Scientist: The target is the ribosomal protein eL8/eL30/eS12/Gadd45 domain-containing protein.

Target sequence: MNLLGLATRARKTVSGTELVIGEIKKGKLKCIIIASDLAENSHKEVLAALNDRPIPVVDAFSADEISQAVGKRRKVLALTDQGFAKALLAKIKEGV

Starting minibinder sequence: SNVSLSEMLKALEANVDTIYDVFVKNGFSSEKVVILLEAMDNPSDKKLRKKFKKHFPEFVKVFKKEFPDDEPLNALFDKVWSAQ

A model of the two together, with the target as the first chain:
């Protein structure tokens, strides 16, 4: 996904499960991306950390796709920029 | 020929975050900057090129303001504009 790579190069991402969970409370996350093939327990851990916060969650990408986009092994990624978040959500809505 | 993101970054000797910050400084919403970046990163994508064409005069204005002496980049933008 070129969009996730662009966001990473623009320094508008946080990556890694523990870092993303820790950042949820700070209010700067605009979208969370969870690998579609993330283990069920890990997926539940992220959702529990959200605690009904209205941060959009996207699970349309595999861990391999996320890792390729950010240049290192990652299963969870977050966008800190509204423009990138809106662009991603629009692509998911369109089925691309 | 289309201006690719890699060609633009090379000509400006800049990184993606620099381009992002320059455009936001000039009053662009983050959504508009993402349109610019995505279209240039995917110059053959017809949907992205259509969005880029819609905003092209605004993008060129900022580039010429911030990088007035980059003759190769200005020539590339002129080619992109005439091809639309």
């Amino acid at each position: 996904m070129n969009l996730l790579g662009l966001a990473t190069r623009a320094r508008k991402t946080v990556s890694g499960t523990e870092l993303v969970i820790g950042e949820i409370k700070k209010g700067k996350l605009k979208c969370i991306i969870i690998a579609s093939d993330l283990a069920e327990n890990s997926h539940k851990e992220v959702l529990a950390a959200l605690n009904d916060r209205p941060i959009p969650v996207v699970d349309a990408f595999s861990a391999d796709e996320i890792s390729q986009a950010v240049g290192k092994r990652r299963k969870v990624l977050a966008l800190t920029d509204q423009g990138f978040a809106k662009a991603l959500l629009a692509k998911i809505k369109e089925g691309v | 020929s289309n201006v690719s993101l890699s060609e633009m970054l090379k000509a400006l000797e800049a990184n993606v975050d620099t381009i992002y910050d320059v455009f936001v400084k000039n009053g662009f919403s983050s959504e508009k900057v993402v349109i610019l970046l995505e279209a240039m990163d995917n110059p053959s994508d017809k949907k992205l090129r259509k969005k880029f064409k819609k905003h092209f005069p605004e993008f060129v204005k900022v580039f010429k303001k911030e990088f007035p002496d980059d003759e190769p980049l200005n020539a590339l933008f002129d080619k992109v504009w005439s091809a639309q």

Colleague: Every structure and binding effect we discuss is computed rather than measured.

Scientist: The first step is p.Asp17Pro/p.Glu38Met. Binder Asp17 rests against target Ala10 and forms a salt bridge with Arg11, while binder Glu38 meets target Leu3 and Leu6 and pairs with Lys91. Do these mutations make a better binder?

Colleague: No, a far worse one in the prediction, with no reliable placement on the target. Proline lacks a backbone amide hydrogen and may disrupt the binder's first helix, but this step cannot separate the two mutations.

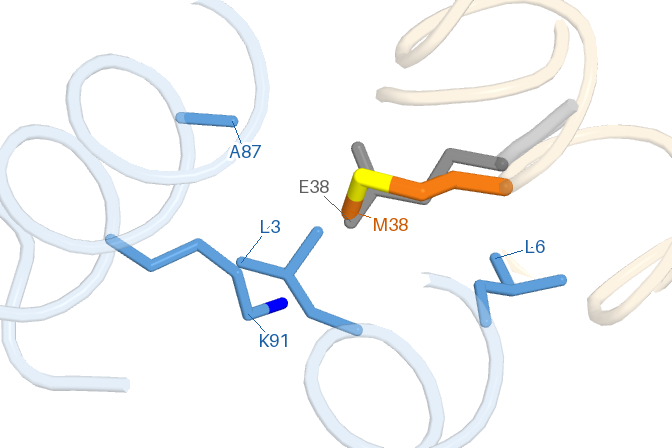
Binder p.Glu38Met with target Leu3, Leu6, Ala87 and Lys91, showing the old side chain in gray, the new one in orange and target residues in blue. Throughout, dashed lines are the polar contacts of just the one model drawn; the discussion ignores those that don't recur across predictions.

Scientist: Binder Asn42, in a loop, touches target Asn2 and hydrogen-bonds to it. What would you expect p.Asn42Asp to do to binding strength?

Colleague: Probably nothing, so we keep the starting design. Aspartate makes no lasting contact with the target, which suggests that the original hydrogen bond contributes little.

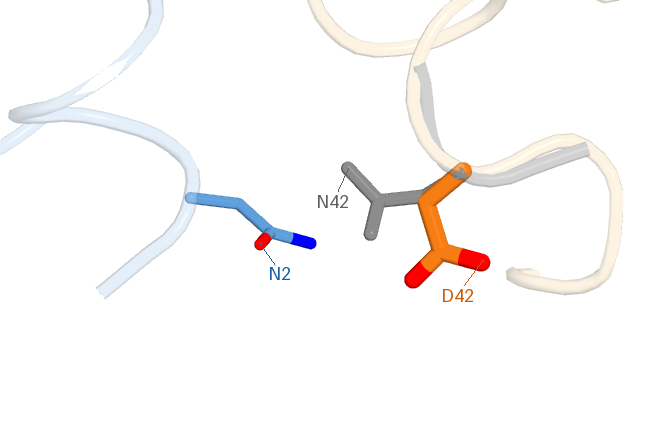
Binder p.Asn42Asp with target Asn2.

Scientist: Binder Asp17 contacts target Ala10 and Arg11, and binder Leu37, in the second helix, lies against target Leu6. If the design acquires p.Asp17Phe/p.Leu37Asp, which way does binding move?

Colleague: Sharply downward, the prediction says, and the complex has no dependable arrangement. Phenylalanine may be too bulky, or aspartate may put a charge against a hydrophobic surface. Either or both could be responsible.

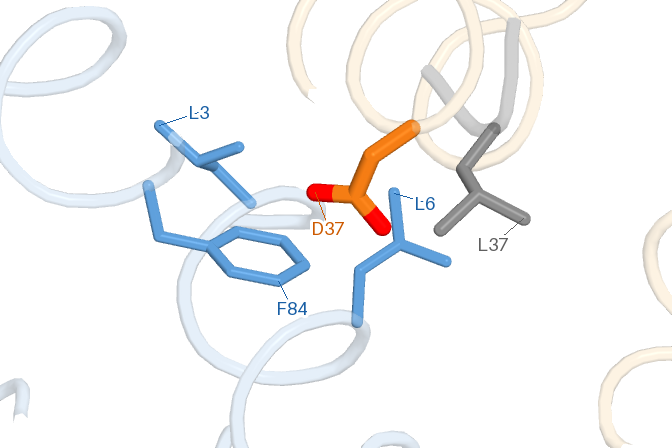
Binder p.Leu37Asp, overlaid on the earlier design's pose, with target Leu3, Leu6 and Phe84.

Scientist: Is p.Leu37Lys alone, replacing that same contact with target Leu6, a favourable change?

Colleague: No, it is predicted to be very unfavourable, and the binder again finds no convincing position. Both charged replacements at this site appear in much poorer designs, plausibly because burying a charge beside target Leu6 strips away water without supplying a partner.

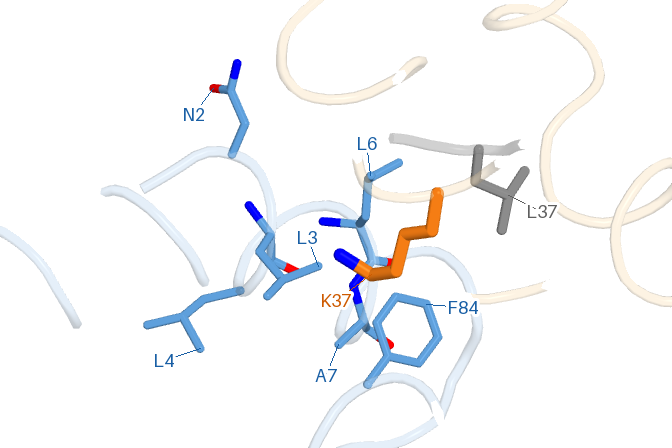
Binder p.Leu37Lys, overlaid on the earlier design's pose, with target Asn2, Leu3, Leu4, Leu6, Ala7 and Phe84.

Scientist: Leu48, in the binder's third helix, only grazes target Lys91. Does p.Leu48Arg weaken binding?

Colleague: Yes, predicted binding falls steeply, and the starting design remains the best design so far. The placement is too uncertain to assign new contacts. Arginine might repel target Lys91 or disturb the packing of the binder's own helices.

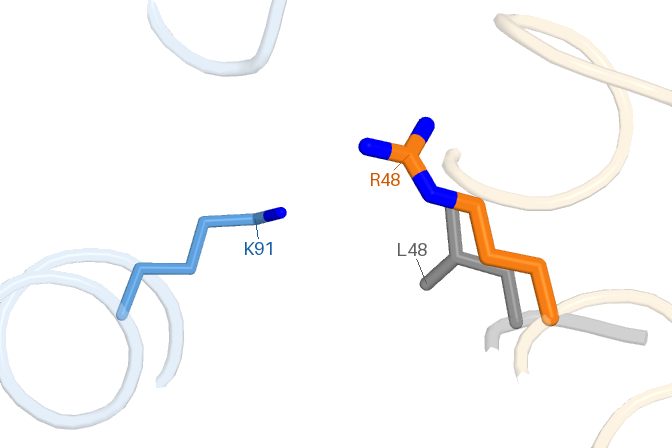
Binder p.Leu48Arg with target Lys91.

Scientist: Next is p.Asp17Ala/p.Asp70Asn. Binder Asp17 has its contact with target Ala10 and salt bridge to Arg11, while binder Asp70, in a loop, has no regular target partner. Is affinity left as it is?

Colleague: No, predicted affinity actually increases, and both mutations are carried forward. Binder Ala17 still touches target Ala10 and Arg11 without the salt bridge, and binder Glu31 gains a contact with target Gly83. Alanine is small and favours helices, which may suit this spot better than proline or phenylalanine, though the gain cannot be assigned to either mutation alone.

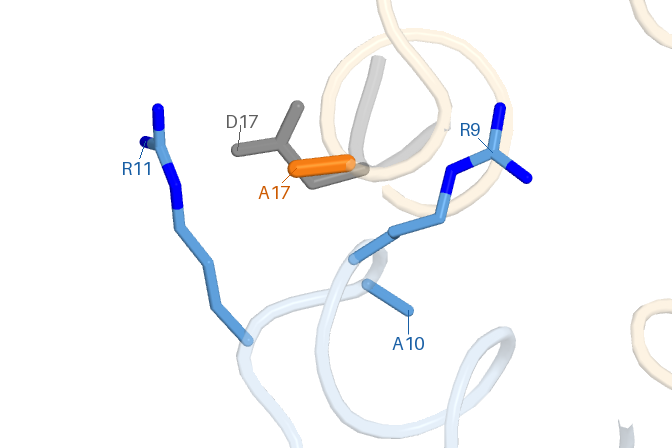
Binder p.Asp17Ala with target Arg9, Ala10 and Arg11.

Scientist: Lys25, in the binder's first helix, has no persistent target contact. Does p.Lys25Ala improve the binder?

Colleague: No, it is computed to be about the same, so lysine stays. Alanine does not engage the target either, and this side chain seems to matter little.

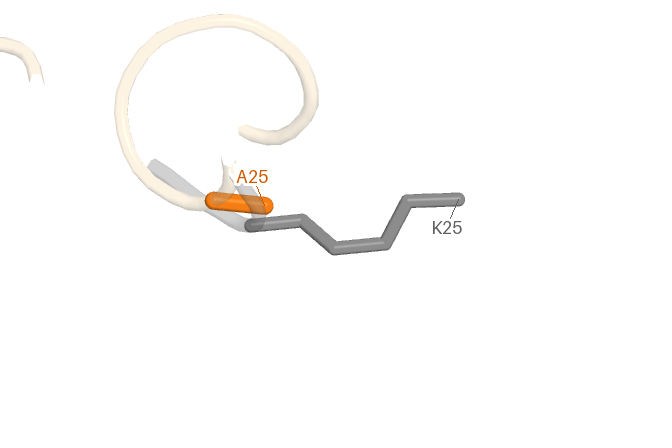
Binder p.Lys25Ala, with no target residue near enough to draw.

Scientist: Binder Tyr20, also in the first helix, sits against target Lys12, Asp81 and Phe84 and hydrogen-bonds to Asp81. What do you expect from p.Tyr20Ile?

Colleague: I expect much weaker binding. Isoleucine touches target Ala10 and Phe84 but loses Lys12 and Asp81. Binder Ala17 also parts from target Arg11, and binder Glu31 from target Gly83. The site probably needs tyrosine's long, flat ring and its hydroxyl, and isoleucine offers neither.

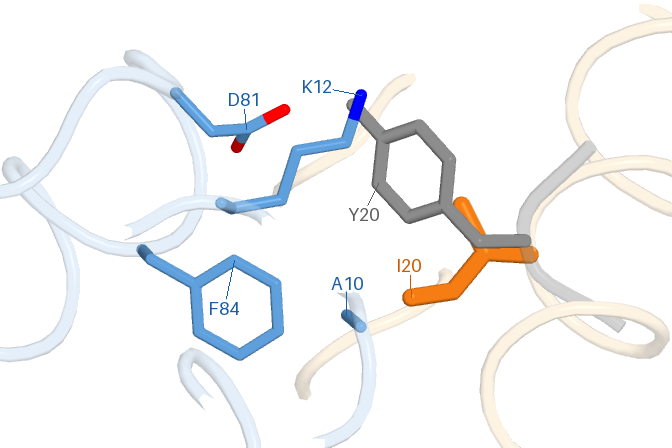
Binder p.Tyr20Ile with target Ala10, Lys12, Asp81 and Phe84.

Scientist: Binder Asp45 is a loop residue with no stable hold on the target. If the best design so far acquires p.Asp45Ile, where does binding go?

Colleague: Upward, according to the prediction, so this mutation is kept too. Ile45 makes no consistent target contact itself, but binder Glu13 gains a salt bridge to target Arg9. The effect looks indirect, perhaps through a change in the loop that adjusts how the helices sit.

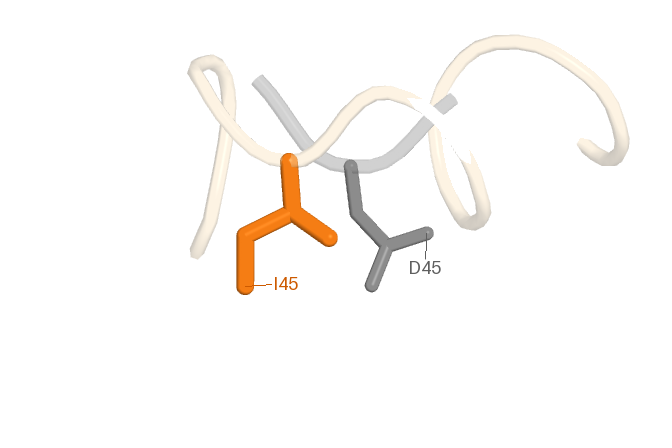
Binder p.Asp45Ile, with no target residue close enough to show.

Scientist: In this design, binder Leu48 has no steady partner on the target. Is p.Leu48Phe favourable?

Colleague: It is predicted to be neutral and is not adopted. Phenylalanine adds no target contact. Compared with the earlier arginine, it suggests that this position accepts extra hydrophobic bulk more readily than a positive charge.

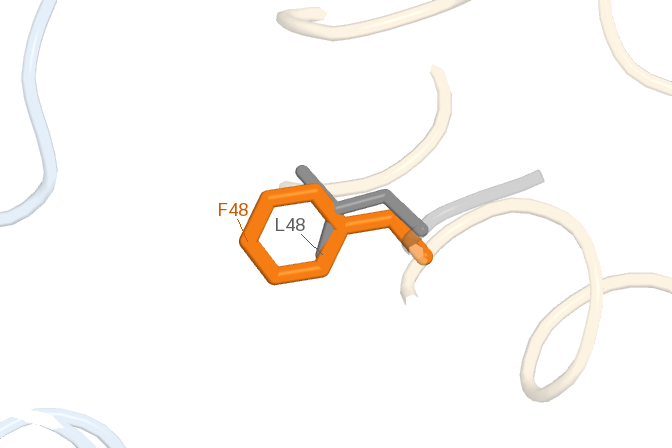
Binder p.Leu48Phe, with no target residue within drawing range.

Scientist: Lys32, in the binder's second helix, also lacks a lasting target contact. Does p.Lys32Glu weaken binding?

Colleague: Yes, by a large margin in the model. Glutamate stays off the target, but target Arg9 trades its salt bridge with binder Glu13 for one with binder Asp41. Reversing the charge may upset the binder's internal electrostatics, although the contacts alone do not explain so large a loss.

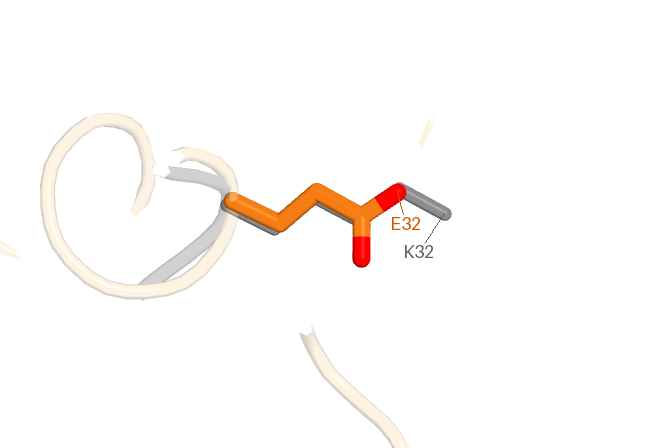
Binder p.Lys32Glu, with no target residue near enough to draw.

Scientist: Binder Glu38 now touches target Leu3 and forms a salt bridge with Lys91. Does p.Glu38Met on its own leave affinity intact?

Colleague: Yes, predicted affinity is intact, though with no gain we retain glutamate. Methionine preserves the contact with target Leu3 and gives up the salt bridge, which therefore seems dispensable. That points to proline as the likelier problem in the first step, although the surrounding design has changed.

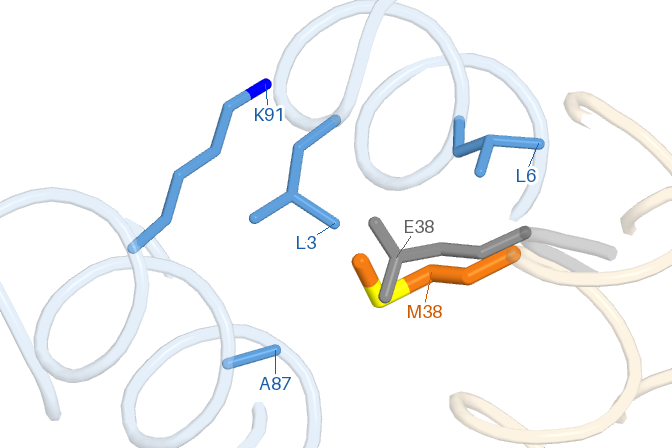
Binder p.Glu38Met with target Leu3, Leu6, Ala87 and Lys91.

Scientist: His55, in the binder's third helix, makes no regular contact with the target. Does p.His55Leu make a better binder?

Colleague: No, a much worse one, as modelled. Leucine makes no such contact either, and salt bridges disappear between binder Glu13 and target Arg9 and between binder Lys47 and target Glu94. Histidine may help hold the helices in an arrangement that supports those pairs.

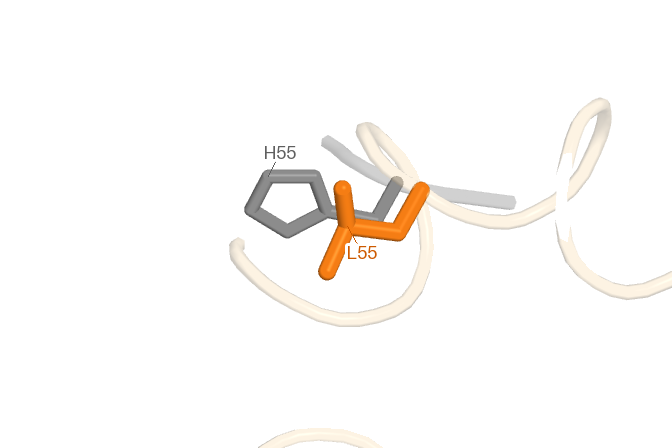
Binder p.His55Leu, with no target residue close enough to show.

Scientist: Neither Val22, in the binder's first helix, nor Leu48, in its third, consistently touches the target. What should p.Val22Thr/p.Leu48Phe do to binding?

Colleague: It is expected to weaken it greatly. Neither new residue engages the target, and the same salt bridges to target Arg9 and Glu94 are lost. Since p.Leu48Phe alone is neutral, the cause is probably the more polar threonine or the combination, perhaps through altered packing within the binder.

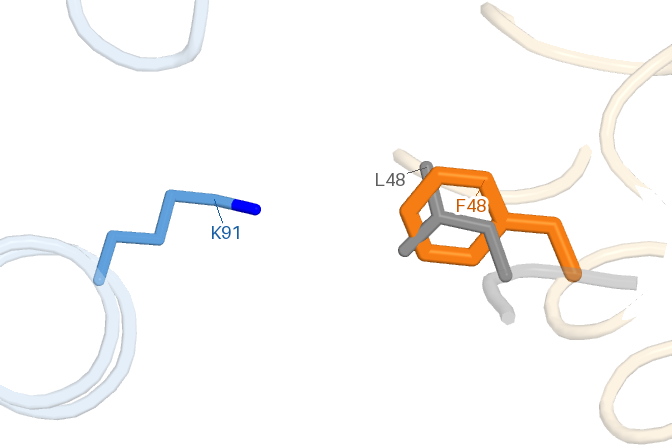
Binder p.Leu48Phe with target Lys91.

Scientist: Suppose binder Leu37, still lying against target Leu6, undergoes p.Leu37Ile. In which direction does binding move?

Colleague: Far downward in the prediction. Isoleucine still reaches target Leu6, binder Glu38 now touches it too, and binder Asp21 pairs with target Lys12. However, target Gly83 loses its backbone hydrogen bond with binder Ser30 and its contact with binder Val34, and binder Lys47 loses its salt bridge to target Glu94. Isoleucine branches closer to the backbone and may shift the second helix, so shape seems to matter here as well as hydrophobicity.

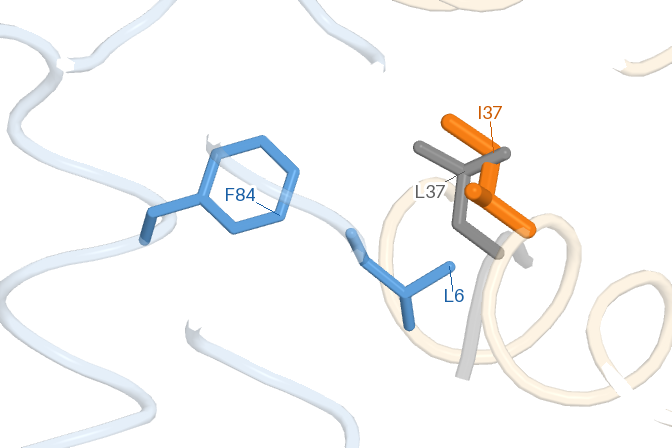
Binder p.Leu37Ile with target Leu6 and Phe84.

Scientist: Leu9, in the binder's first helix, has no sustained target contact. Is p.Leu9Gln a favourable change?

Colleague: The prediction is neither favourable nor harmful, so leucine stays. Glutamine also remains off the interface, and the position appears to tolerate a polar side chain.

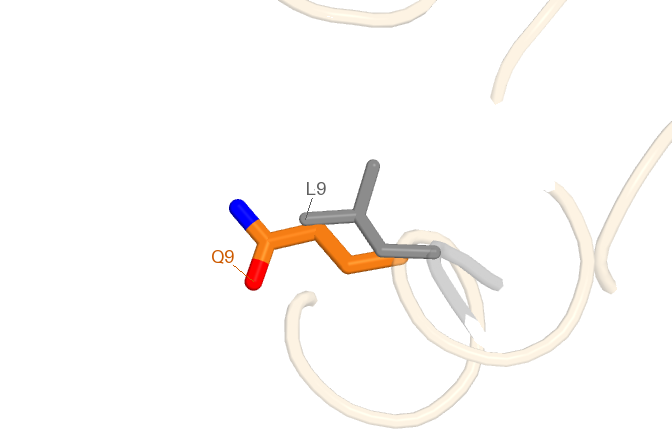
Binder p.Leu9Gln, with no target residue within drawing range.

Scientist: Does p.Leu9Gln/p.Val22Thr weaken binding? Both original residues are in the binder's first helix, without steady target partners.

Colleague: No, predicted binding looks unaffected, and the best design so far is unchanged. Neither replacement gains a target contact. Threonine at position 22 is thus tolerated in this setting, so the earlier loss may depend on its pairing with Phe48. The contacts do not reveal why.

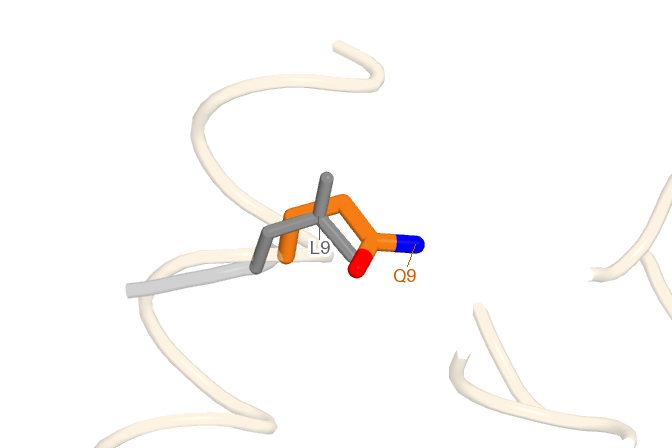
Binder p.Leu9Gln, with no target residue near enough to draw.

Scientist: Which design is best overall?

Colleague: The one carrying p.Asp17Ala/p.Asp45Ile/p.Asp70Asn. It is predicted to bind far better than the starting design, and its interface is modelled with confidence.

Final sequence: SNVSLSEMLKALEANVATIYDVFVKNGFSSEKVVILLEAMDNPSIKKLRKKFKKHFPEFVKVFKKEFPDNEPLNALFDKVWSAQ

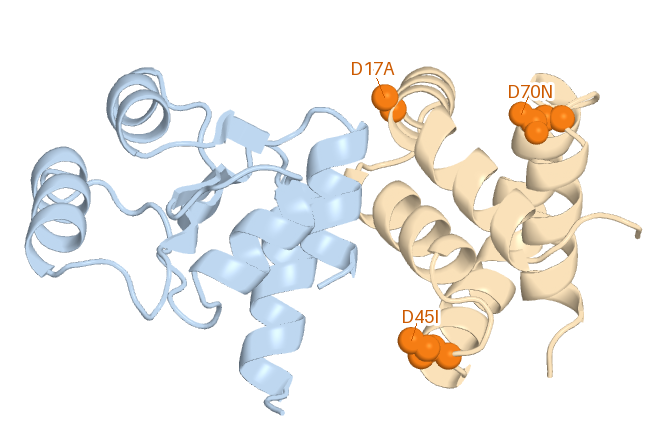
The whole final complex, with the target in pale blue, the binder in pale orange and side chains that differ from the start as orange spheres.

Scientist: What does this target want from a binder?

Colleague: The predictions favour an interface carried by the binder's first two helices. On the first, they favour tyrosine at position 20, with its ring against target Lys12 and Phe84 and a hydrogen bond to Asp81. Nearby, nonpolar binder Val16 covers target Leu6, Arg9 and Ala10, and small binder Ala17 fits against target Ala10 and Arg11. On the second, they favour leucine at position 37 against target Leu6, with binder Val34 on target Gly83 and Phe84 and binder Ser30 hydrogen-bonded to that glycine's backbone.

Around this centre, binder Glu13, Glu31 and Lys47 meet opposite charges on target Arg9, Lys86 and Glu94, respectively, while binder position 38 accepts glutamate or methionine against target Leu3. Isoleucine is favoured at binder position 45, apparently for an indirect effect.

The predictions argue against isoleucine at binder position 20, a charge or isoleucine at 37, arginine at 48 and probably proline at 17. They also disfavour p.Lys32Glu, p.His55Leu and p.Val22Thr/p.Leu48Phe, so a residue that does not touch the target is not necessarily free to change.